# Side-chain recognition between a minibinder and a helix-turn-helix regulator

The target is a helix-turn-helix transcriptional regulator from Arsenophonus, or possibly one domain of it. The binder is a helical miniprotein of 66 residues. Every structure and outcome described here is computed, and none rests on a binding measurement.

Target sequence: MKTLAERIKFILKEKDINQVEAARLCGVHQQSISHIIRSNLKESKLSPRIADGLNVNPEWLIYGKGTYKRSVIIRIPLFNNNVEILNYIKNDNIDNEDNYFLINYPLKGKPFAYQLSQKEIIICGQICNNEKLKVLKNEYIYLTLEEVIISKEIPENFPFIFQIYERCIKNVIF

Starting binder: MSEEELKEERRAEMEELYEKLKKKFPDYSEQIELMYEIFLEYLKDGDGLEFAEMFIRMFRPELKKQ

The two are predicted to dock like this:
């Protein structure tokens, strides 16, 4: 999506709202939104107000950077072995106050971070069946008795398998 | 066979596998116990029979490894 107009049209469709309702939410005249869309405008002085009214990330709406969802900071536990993961699955109230990771997007279920190596942390969560999230790399971890294994294949209904949402690599020290 | 009778049969199979797994892999007793307890909780739900069969499929081959 290259223009402000295209991004606004995307949000109207995503939220299932029309231009009249969008204008009401944004506190702008409906003709202002109609003009942006019909003229395929790349920018508008109204774009910060429109981002607020439609509850979207202003950096995305104005400049096309990042995702349309507003950033949130979410704290998830950081683990380094399969026993910690299994305890997390079993118990509803585990919070790892001493060892955690911060992410800026929500995940369903019980997300966690895993220390894959000294340099690499992976963000893990429930397997996503939503085709709209096709940007995921189709990488998974699963738990054996001995270890955590990375795989590109999943068996159906395997309760000890999780999707990798992100790989975070630390800077190399020379 | 009733659903309750089938669940009990699968629970008994899971328990037998669990006991054999603990004997074969004493170093992983904590992982085995946690996995078993998780599957027991799943067995209580409507999809519990499917998860019980998954436990059996997942772990019976581990007992046969040399």
């Amino acid at each position: 999506m290259k223009t402000l107009a295209e991004r606004i049209k995307f949000i109207l469709k995503e939220k299932d709202i029309n231009q009249v309702e969008a204008a009401r939410l944004c506190g702008v005249h409906q003709q202002s939104i109609s003009h942006i869309i019909r003229s395929n405008l790349k920018e508008s002085k109204l774009s910060p107000r429109i981002a607020d009214g439609l509850n979207v990330n202003p950096e995305w709406l104005i400049y096309g950077k990042g995702t349309y969802k507003r950033s949130v900071i979410i704290r998830i536990p950081l683990f380094n072995n399969n026993v910690e993961i299994l305890n997390y699955i079993k118990n509803d109230n585990i919070d790892n106050e001493d060892n955690y990771f911060l992410i800026n997007y929500p995940l369903k279920g019980k997300p966690f971070a895993y220390q894959l190596s000294q340099k690499e942390i992976i963000i893990c969560g429930q397997i996503c069946n939503n085709e709209k999230l096709k940007v995921l790399k189709n990488e998974y971890i699963y738990l054996t008795l001995e270890e955590v294994i990375i795989s590109k294949e999943i068996p159906e209904n395997f309760p000890f398998i999780f999707q990798i949402y992100e790989r975070c690599i630390k800077n190399v020290i020379f | 066979m009733s659903e309750e009778e089938l669940k009990e049969e699968r629970r008994a199979e899971m328990e037998e596998l669990y006991e054999k797994l603990k004997k074969k892999f004493p170093d992983y007793s904590e992982q085995i116990e946690l996995m078993y307890e998780i599957f027991l909780e799943y067995l209580k739900d409507g999809d519990g029979l499917e998860f019980a069969e998954m436990f059996i499929r997942m772990f019976r081959p581990e007992l046969k490894k040399q």

The target's site has three parts. A helical stretch presents Val83, Leu86, Asn87, Ile89 and Lys90. A strand residue, Leu143, leads into a loop bearing Thr144, Leu145 and Glu146. Another loop runs from Glu156 through Asn157, Phe158 and Pro159 to Phe160. The binder meets this surface with its second and third helices and the loop preceding them. Each trial edits the running best, which is initially the starting binder.

## 1. Ala52 to Ser and Glu62 to Ser

The predicted effect of Ala52 to Ser with Glu62 to Ser on binding is null. Both positions lie in the binder's third helix, and neither holds a steady target contact before or after, which may explain the tolerance. Elsewhere, binder Met54 loses contact with target Phe158. The edits are not kept.

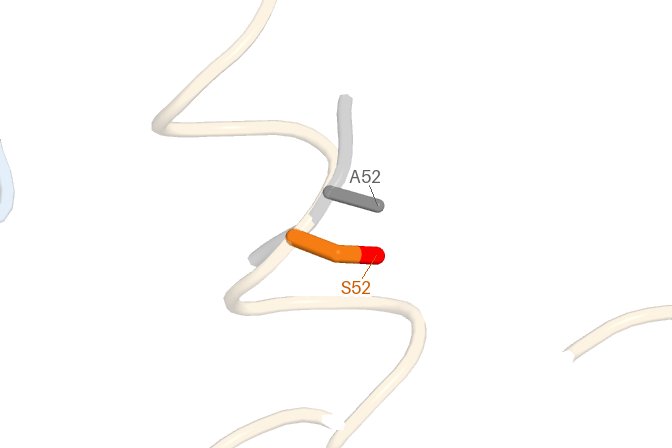
Ala52 to Ser, with no target residue near enough to draw; in all close-ups the old side chain is gray, the new one orange and target residues blue. Each close-up shows one of several predicted models, with close polar atoms joined by dashes; some don't hold up in repeat predictions, and the text doesn't count them.

## 2. Met54 to Val

Met54 to Val leaves the modelled complex about as stable as before. From the third helix, methionine reaches target Asn157, Phe158 and Pro159, whereas the shorter valine touches only Phe158. The extra reach apparently adds little, and the running best stays as it is.

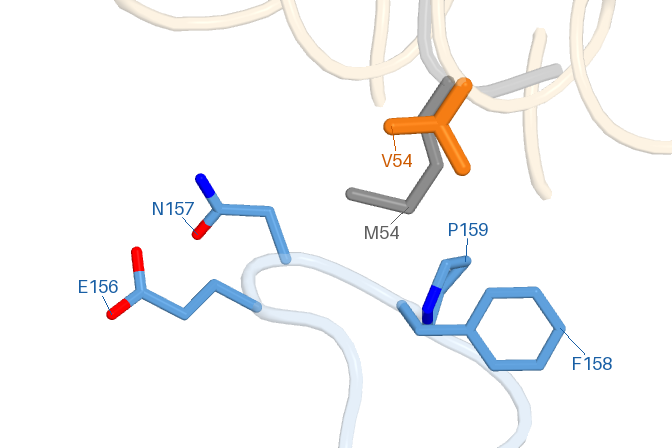
Met54 to Val beside target Glu156, Asn157, Phe158 and Pro159.

## 3. Gln31 to Glu

Gln31 to Glu is a large predicted loss for binding. In the second helix, glutamine lies against target Val83 and Leu86; with glutamate, the binder has no reliable placement on the target. The two side chains are nearly identical in shape, so the likely cost is a negative charge drawn out of water beside hydrocarbon. Gln31 stays.

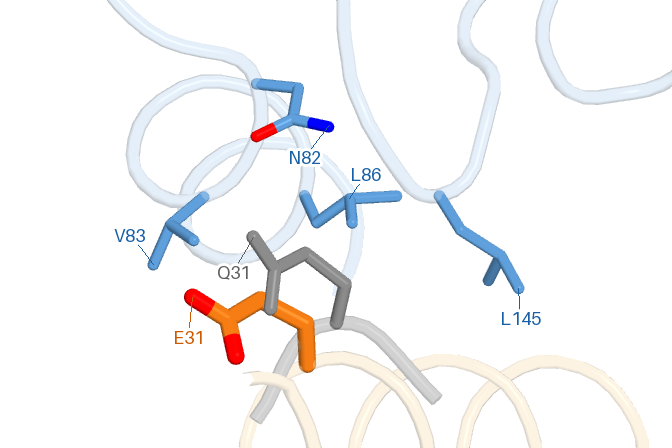
Gln31 to Glu, laid onto the earlier pose, with target Asn82, Val83, Leu86 and Leu145.

## 4. Tyr28 to Ile

Tyr28 to Ile lowers the predicted affinity. From the loop before the second helix, tyrosine covers target Leu145 and Glu146, while isoleucine reaches only Leu145. Binder Ile32 and Met35 also lose Leu145. Binder Gln31 cedes target Val83 to Leu34 and gains hydrogen bonds to the backbone of target Thr144 and Leu145. These bonds seem not to repay the lost packing, and Tyr28 stays.

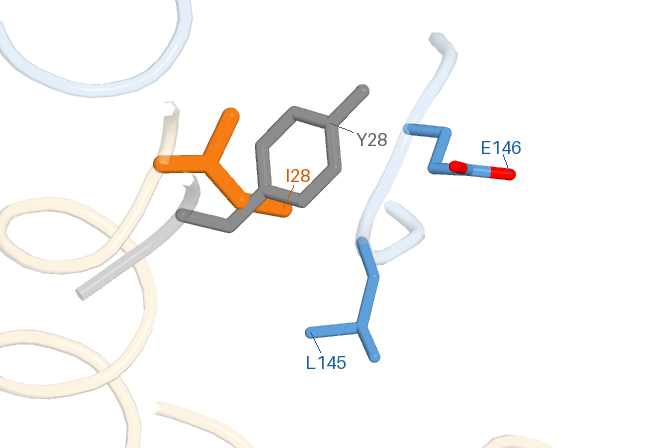
Tyr28 to Ile beside target Leu145 and Glu146.

## 5. Leu34 to Tyr

The computed effect of Leu34 to Tyr on binding is strongly unfavorable. Leucine in the second helix rests on target Leu86 and Asn87, and the tyrosine variant yields no trustworthy model of the complex. A long, rigid ring may fit poorly where the two helices meet. The edit is dropped.

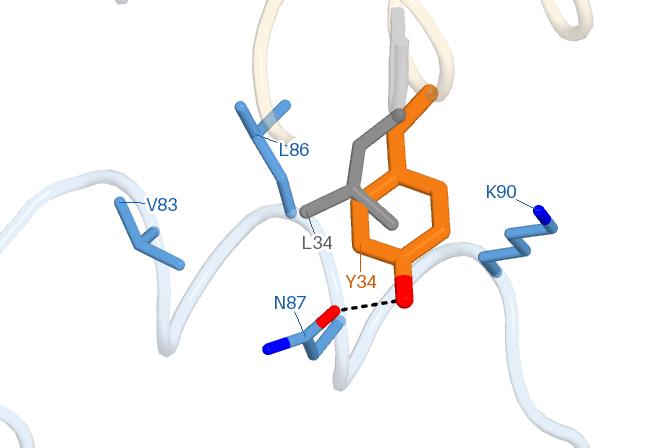
Leu34 to Tyr with target Val83, Leu86, Asn87 and Lys90.

## 6. Met35 to Lys and Phe51 to Arg

Together, Met35 to Lys and Phe51 to Arg greatly destabilize the predicted complex. Met35, in the second helix, spans all three parts of the site through target Leu86, Leu143, Leu145 and Phe160. Phe51, in the third, only grazes target Pro159. The variant's position is uncertain. A lysine charge among four hydrophobic side chains is the likelier cause, though the pairing prevents a firm assignment. The pair is discarded.

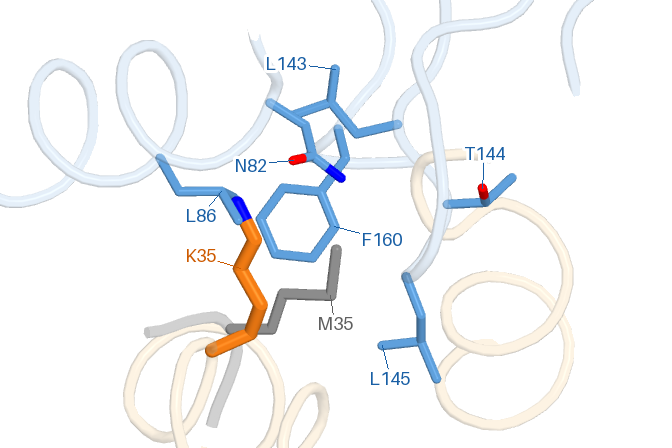
Met35 to Lys, laid onto the earlier pose, with target Asn82, Leu86, Leu143, Thr144, Leu145 and Phe160.

## 7. Leu34 to Ile and Phe39 to Lys

Leu34 to Ile with Phe39 to Lys is a heavy loss for predicted binding. In the running best, these second-helix residues contact target Leu86 and Asn87, and Pro159 and Phe160, respectively. The variant cannot be placed with confidence. Isoleucine branches nearer the backbone than leucine, and lysine brings charge to a nonpolar patch; either could be responsible. Neither is kept.

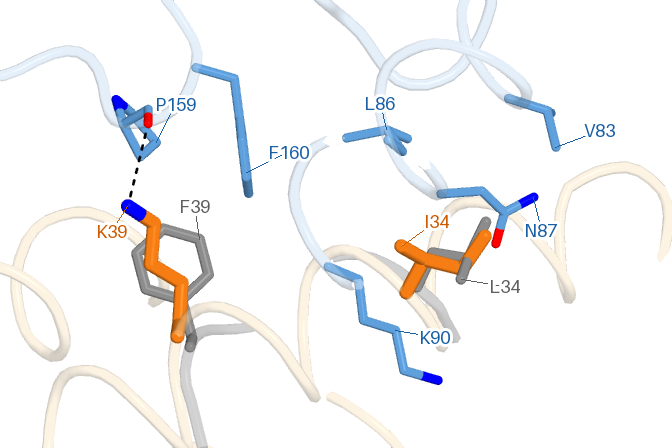
Leu34 to Ile and Phe39 to Lys with target Val83, Leu86, Asn87, Lys90, Pro159 and Phe160.

## 8. Glu30 to Lys and Phe39 to Tyr

Glu30 to Lys with Phe39 to Tyr keeps the expected affinity about the same. Early in the second helix, glutamate leans on target Val83, which lysine merely brushes. Tyrosine preserves phenylalanine's contacts with target Pro159 and Phe160. The retained ring, and a probably peripheral role for position 30, would account for the result. The running best is unchanged.

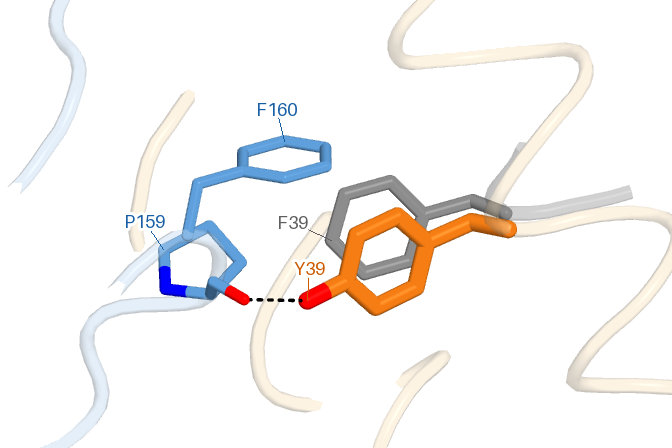
Phe39 to Tyr beside target Pro159 and Phe160.

## 9. Leu34 to Met and Met54 to Leu

The predicted effect of Leu34 to Met with Met54 to Leu is sharply unfavorable. The original residues contact target Leu86 and Asn87, and Asn157 through Pro159, respectively, but the variant has no dependable bound arrangement. Both edits preserve hydrophobicity, which points to shape. Since position 54 accepts valine and Leu34 has resisted replacement, suspicion falls on position 34, without proof. Both edits are dropped.

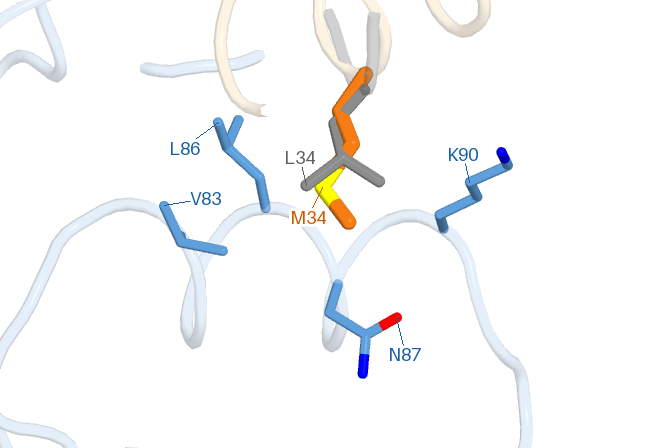
Leu34 to Met with target Val83, Leu86, Asn87 and Lys90.

## 10. Phe51 to Arg and Arg57 to Ser

Phe51 to Arg with Arg57 to Ser stabilizes the modelled complex. Both sit in the third helix. Position 51 gives up its faint contact with target Pro159, and position 57 has no steady contact in either form. Binder Ile38 gains target Leu86, but the contacts do not clearly explain the improvement or apportion it. This variant becomes the running best, and its tolerance of Arg51 further implicates Lys35 in trial 6.

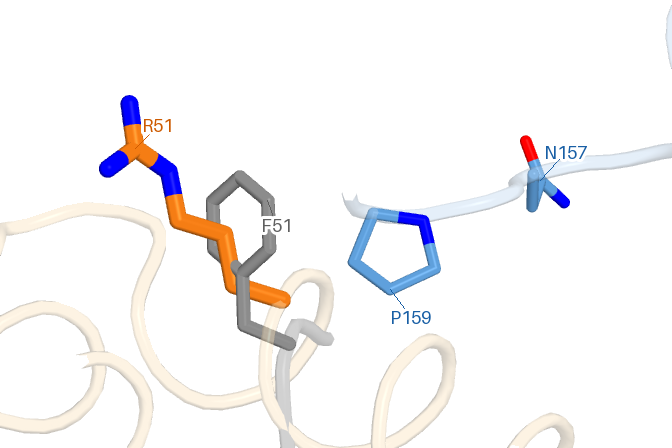
Phe51 to Arg near target Asn157 and Pro159.

## 11. Ile38 to Val

Ile38 to Val is a large computed loss for binding. Isoleucine in the second helix packs among target Leu86, Ile89, Lys90 and Phe160. Valine, one carbon smaller, retains the last three but loses Leu86, while binder Leu34 picks up target Val83. The size of the penalty suggests a snug hydrophobic recess that valine underfills. Ile38 stays.

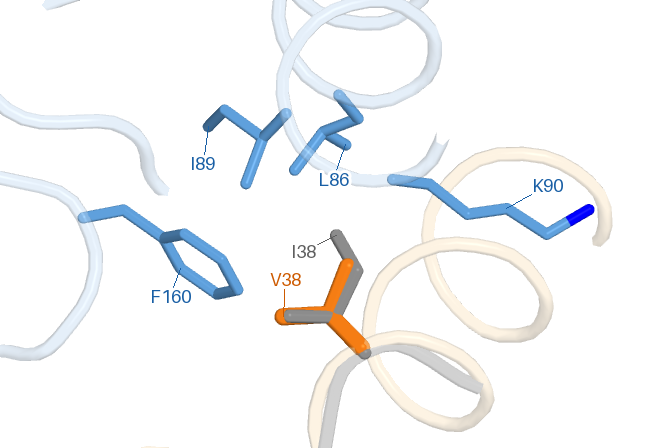
Ile38 to Val among target Leu86, Ile89, Lys90 and Phe160.

## 12. Phe55 to Asn

Phe55 to Asn lowers the predicted affinity steeply. In the running best, this third-helix ring lies against target Pro159 and Phe160, both natural partners for an aromatic face. With asparagine, no convincing complex emerges. A small polar amide probably cannot replace that packing, and it may also weaken the binder's own fold. The edit is dropped.

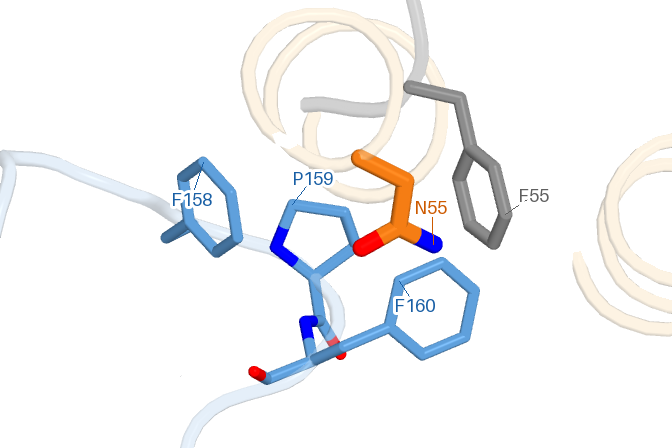
Phe55 to Asn, laid onto the earlier pose, with target Phe158, Pro159 and Phe160.

## 13. Glu30 to Phe and Met58 to Trp

The modelled effect of Glu30 to Phe with Met58 to Trp on binding is strongly unfavorable. Position 30 touches target Val83 in both forms. In the third helix, tryptophan keeps methionine's contacts with target Phe158, Pro159 and Phe160 and adds Leu145. Contacts alone therefore do not explain the loss. The bulky indole may strain the fit, but Phe30 could also contribute. Neither is kept.

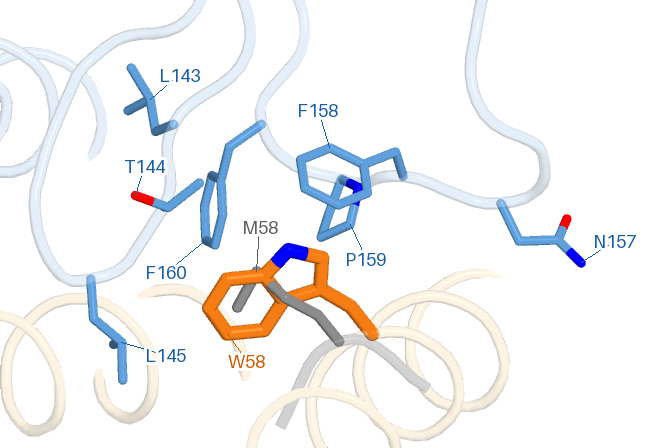
Met58 to Trp between target Leu143 to Leu145 and Asn157 to Phe160.

## 14. Gln31 to Asn and Met58 to Trp

Gln31 to Asn with Met58 to Trp severely destabilizes the computed complex. The shorter amide leaves target Val83 and Leu86 and forms a hydrogen bond to the Leu145 backbone. Tryptophan keeps target Phe158 and Pro159 and gains Thr144 and Leu145, but loses Phe160. Its presence in two poor variants casts doubt on it, although the packing lost at position 31 may also matter. Both edits are discarded.

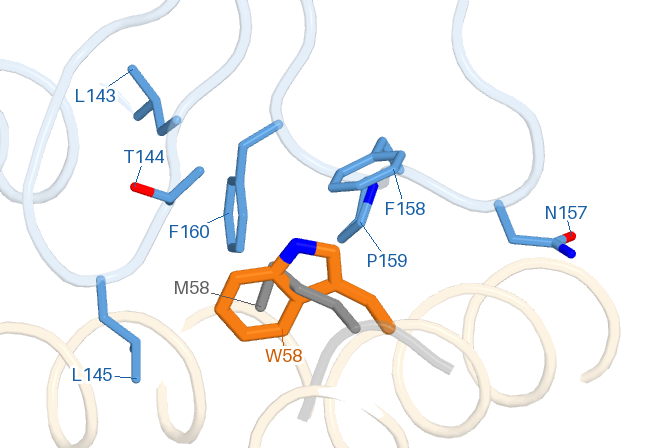
Met58 to Trp with target Leu143, Thr144, Leu145 and the loop from Asn157 to Phe160.

## 15. Pro61 to Arg

Pro61 to Arg is a predicted gain for binding. Proline, late in the third helix, has no steady target contact. Arginine donates a hydrogen bond to the backbone of target Asn157 and lies against Phe158, while binder Met58 gains target Thr144. A long side chain with a flat, hydrogen-bonding tip plausibly suits this loop, and removing proline may also regularize the helix. This variant becomes the running best.

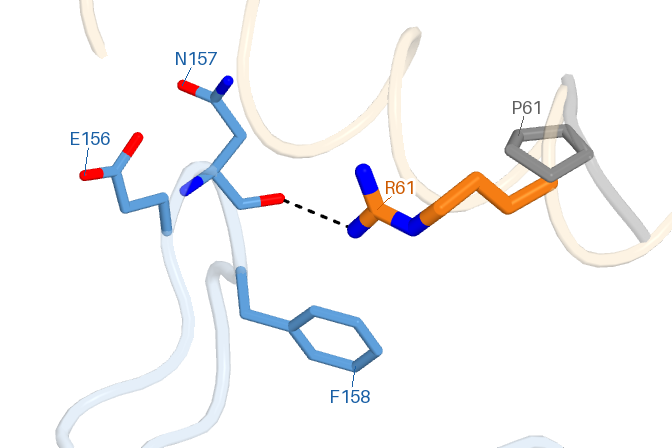
Pro61 to Arg beside target Glu156, Asn157 and Phe158.

## 16. Glu41 to Gln and Glu62 to Thr

Glu41 to Gln with Glu62 to Thr leaves the predicted affinity essentially unchanged. Position 41, in the second helix, skims target Lys90 either way. Glu62 now touches target Leu145 and lies near the like-charged Glu146; threonine keeps the contact and removes that charge. Any relief may be small, or offset by losing a negative charge near Lys90. The edits are not kept.

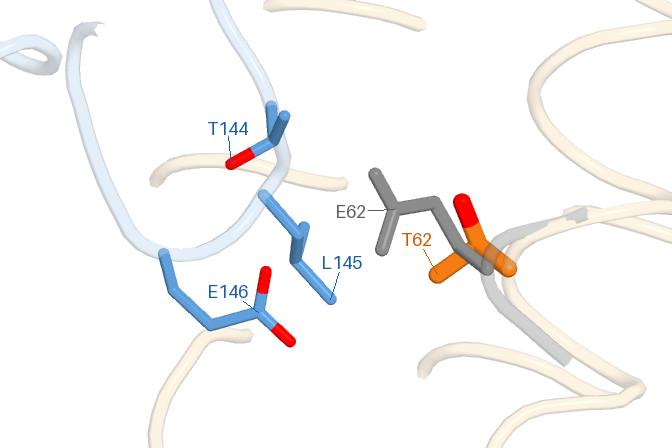
Glu62 to Thr beside target Thr144, Leu145 and Glu146.

## 17. Lys23 to Ala and Met58 to Phe

The expected effect of Lys23 to Ala with Met58 to Phe on binding is null. Position 23, in the first helix, makes no steady target contact in either form. Phenylalanine keeps target Thr144 and Pro159 and exchanges Phe160 for Phe158, while binder Ser57 gains target Asn157. Position 58 thus appears to accommodate a ring smaller than tryptophan's, without evident benefit. The running best stands.

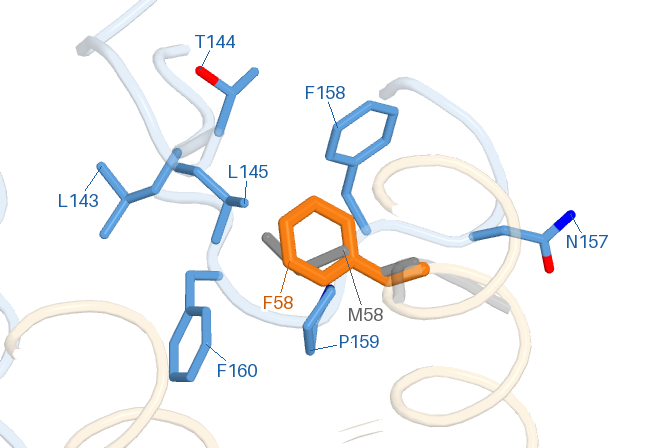
Met58 to Phe between target Leu143 to Leu145 and Asn157 to Phe160.

## The resulting design

The best design overall comes from trial 15 and carries Phe51 to Arg, Arg57 to Ser and Pro61 to Arg. It is predicted to bind far better than the starting binder, and its interface is modelled with confidence.

Final binder: MSEEELKEERRAEMEELYEKLKKKFPDYSEQIELMYEIFLEYLKDGDGLERAEMFISMFRRELKKQ

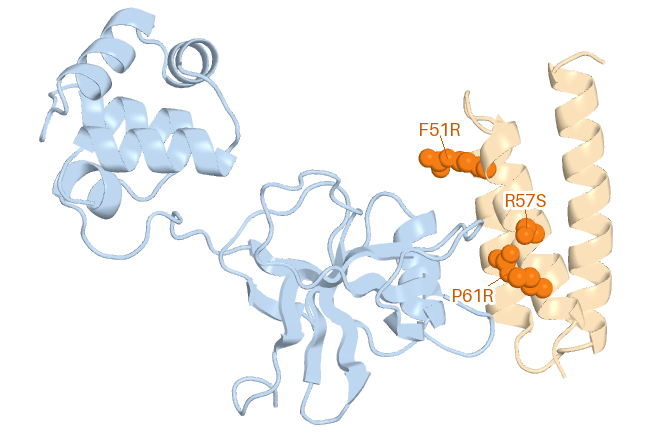
The final complex, with the target pale blue, the binder pale orange and side chains that differ from the start as orange spheres.

## What this target asks of a binder

The predictions favor a closely fitted hydrophobic center. On the binder, this means leucine at 34 against target Leu86 and Asn87, isoleucine at 38 among Leu86, Ile89, Lys90 and Phe160, and phenylalanine at 55 over Pro159 and Phe160. Methionine at 35 links the parts of the site, though it is tested only in a pair. Neutral glutamine suits position 31, and tyrosine at 28 covers target Leu145 and Glu146.

Around that center, the models favor arginine at binder position 61, reaching the target's Asn157 backbone and Phe158, and the combination of Arg51 and Ser57. Binder Glu37 and Lys65 form salt bridges with target Lys90 and Glu146, but their value is untested. Some latitude remains, with valine tolerated at 54 and, in paired edits, tyrosine at 39 and phenylalanine at 58.

The predictions disfavor negative charge at 31, tyrosine at 34, and the smaller side chains tried at 28, 38 and 55. Paired edits also caution against other replacements at 34, lysine at 35 or 39, and tryptophan at 58. At the center of this site, fit appears to matter more than added bulk.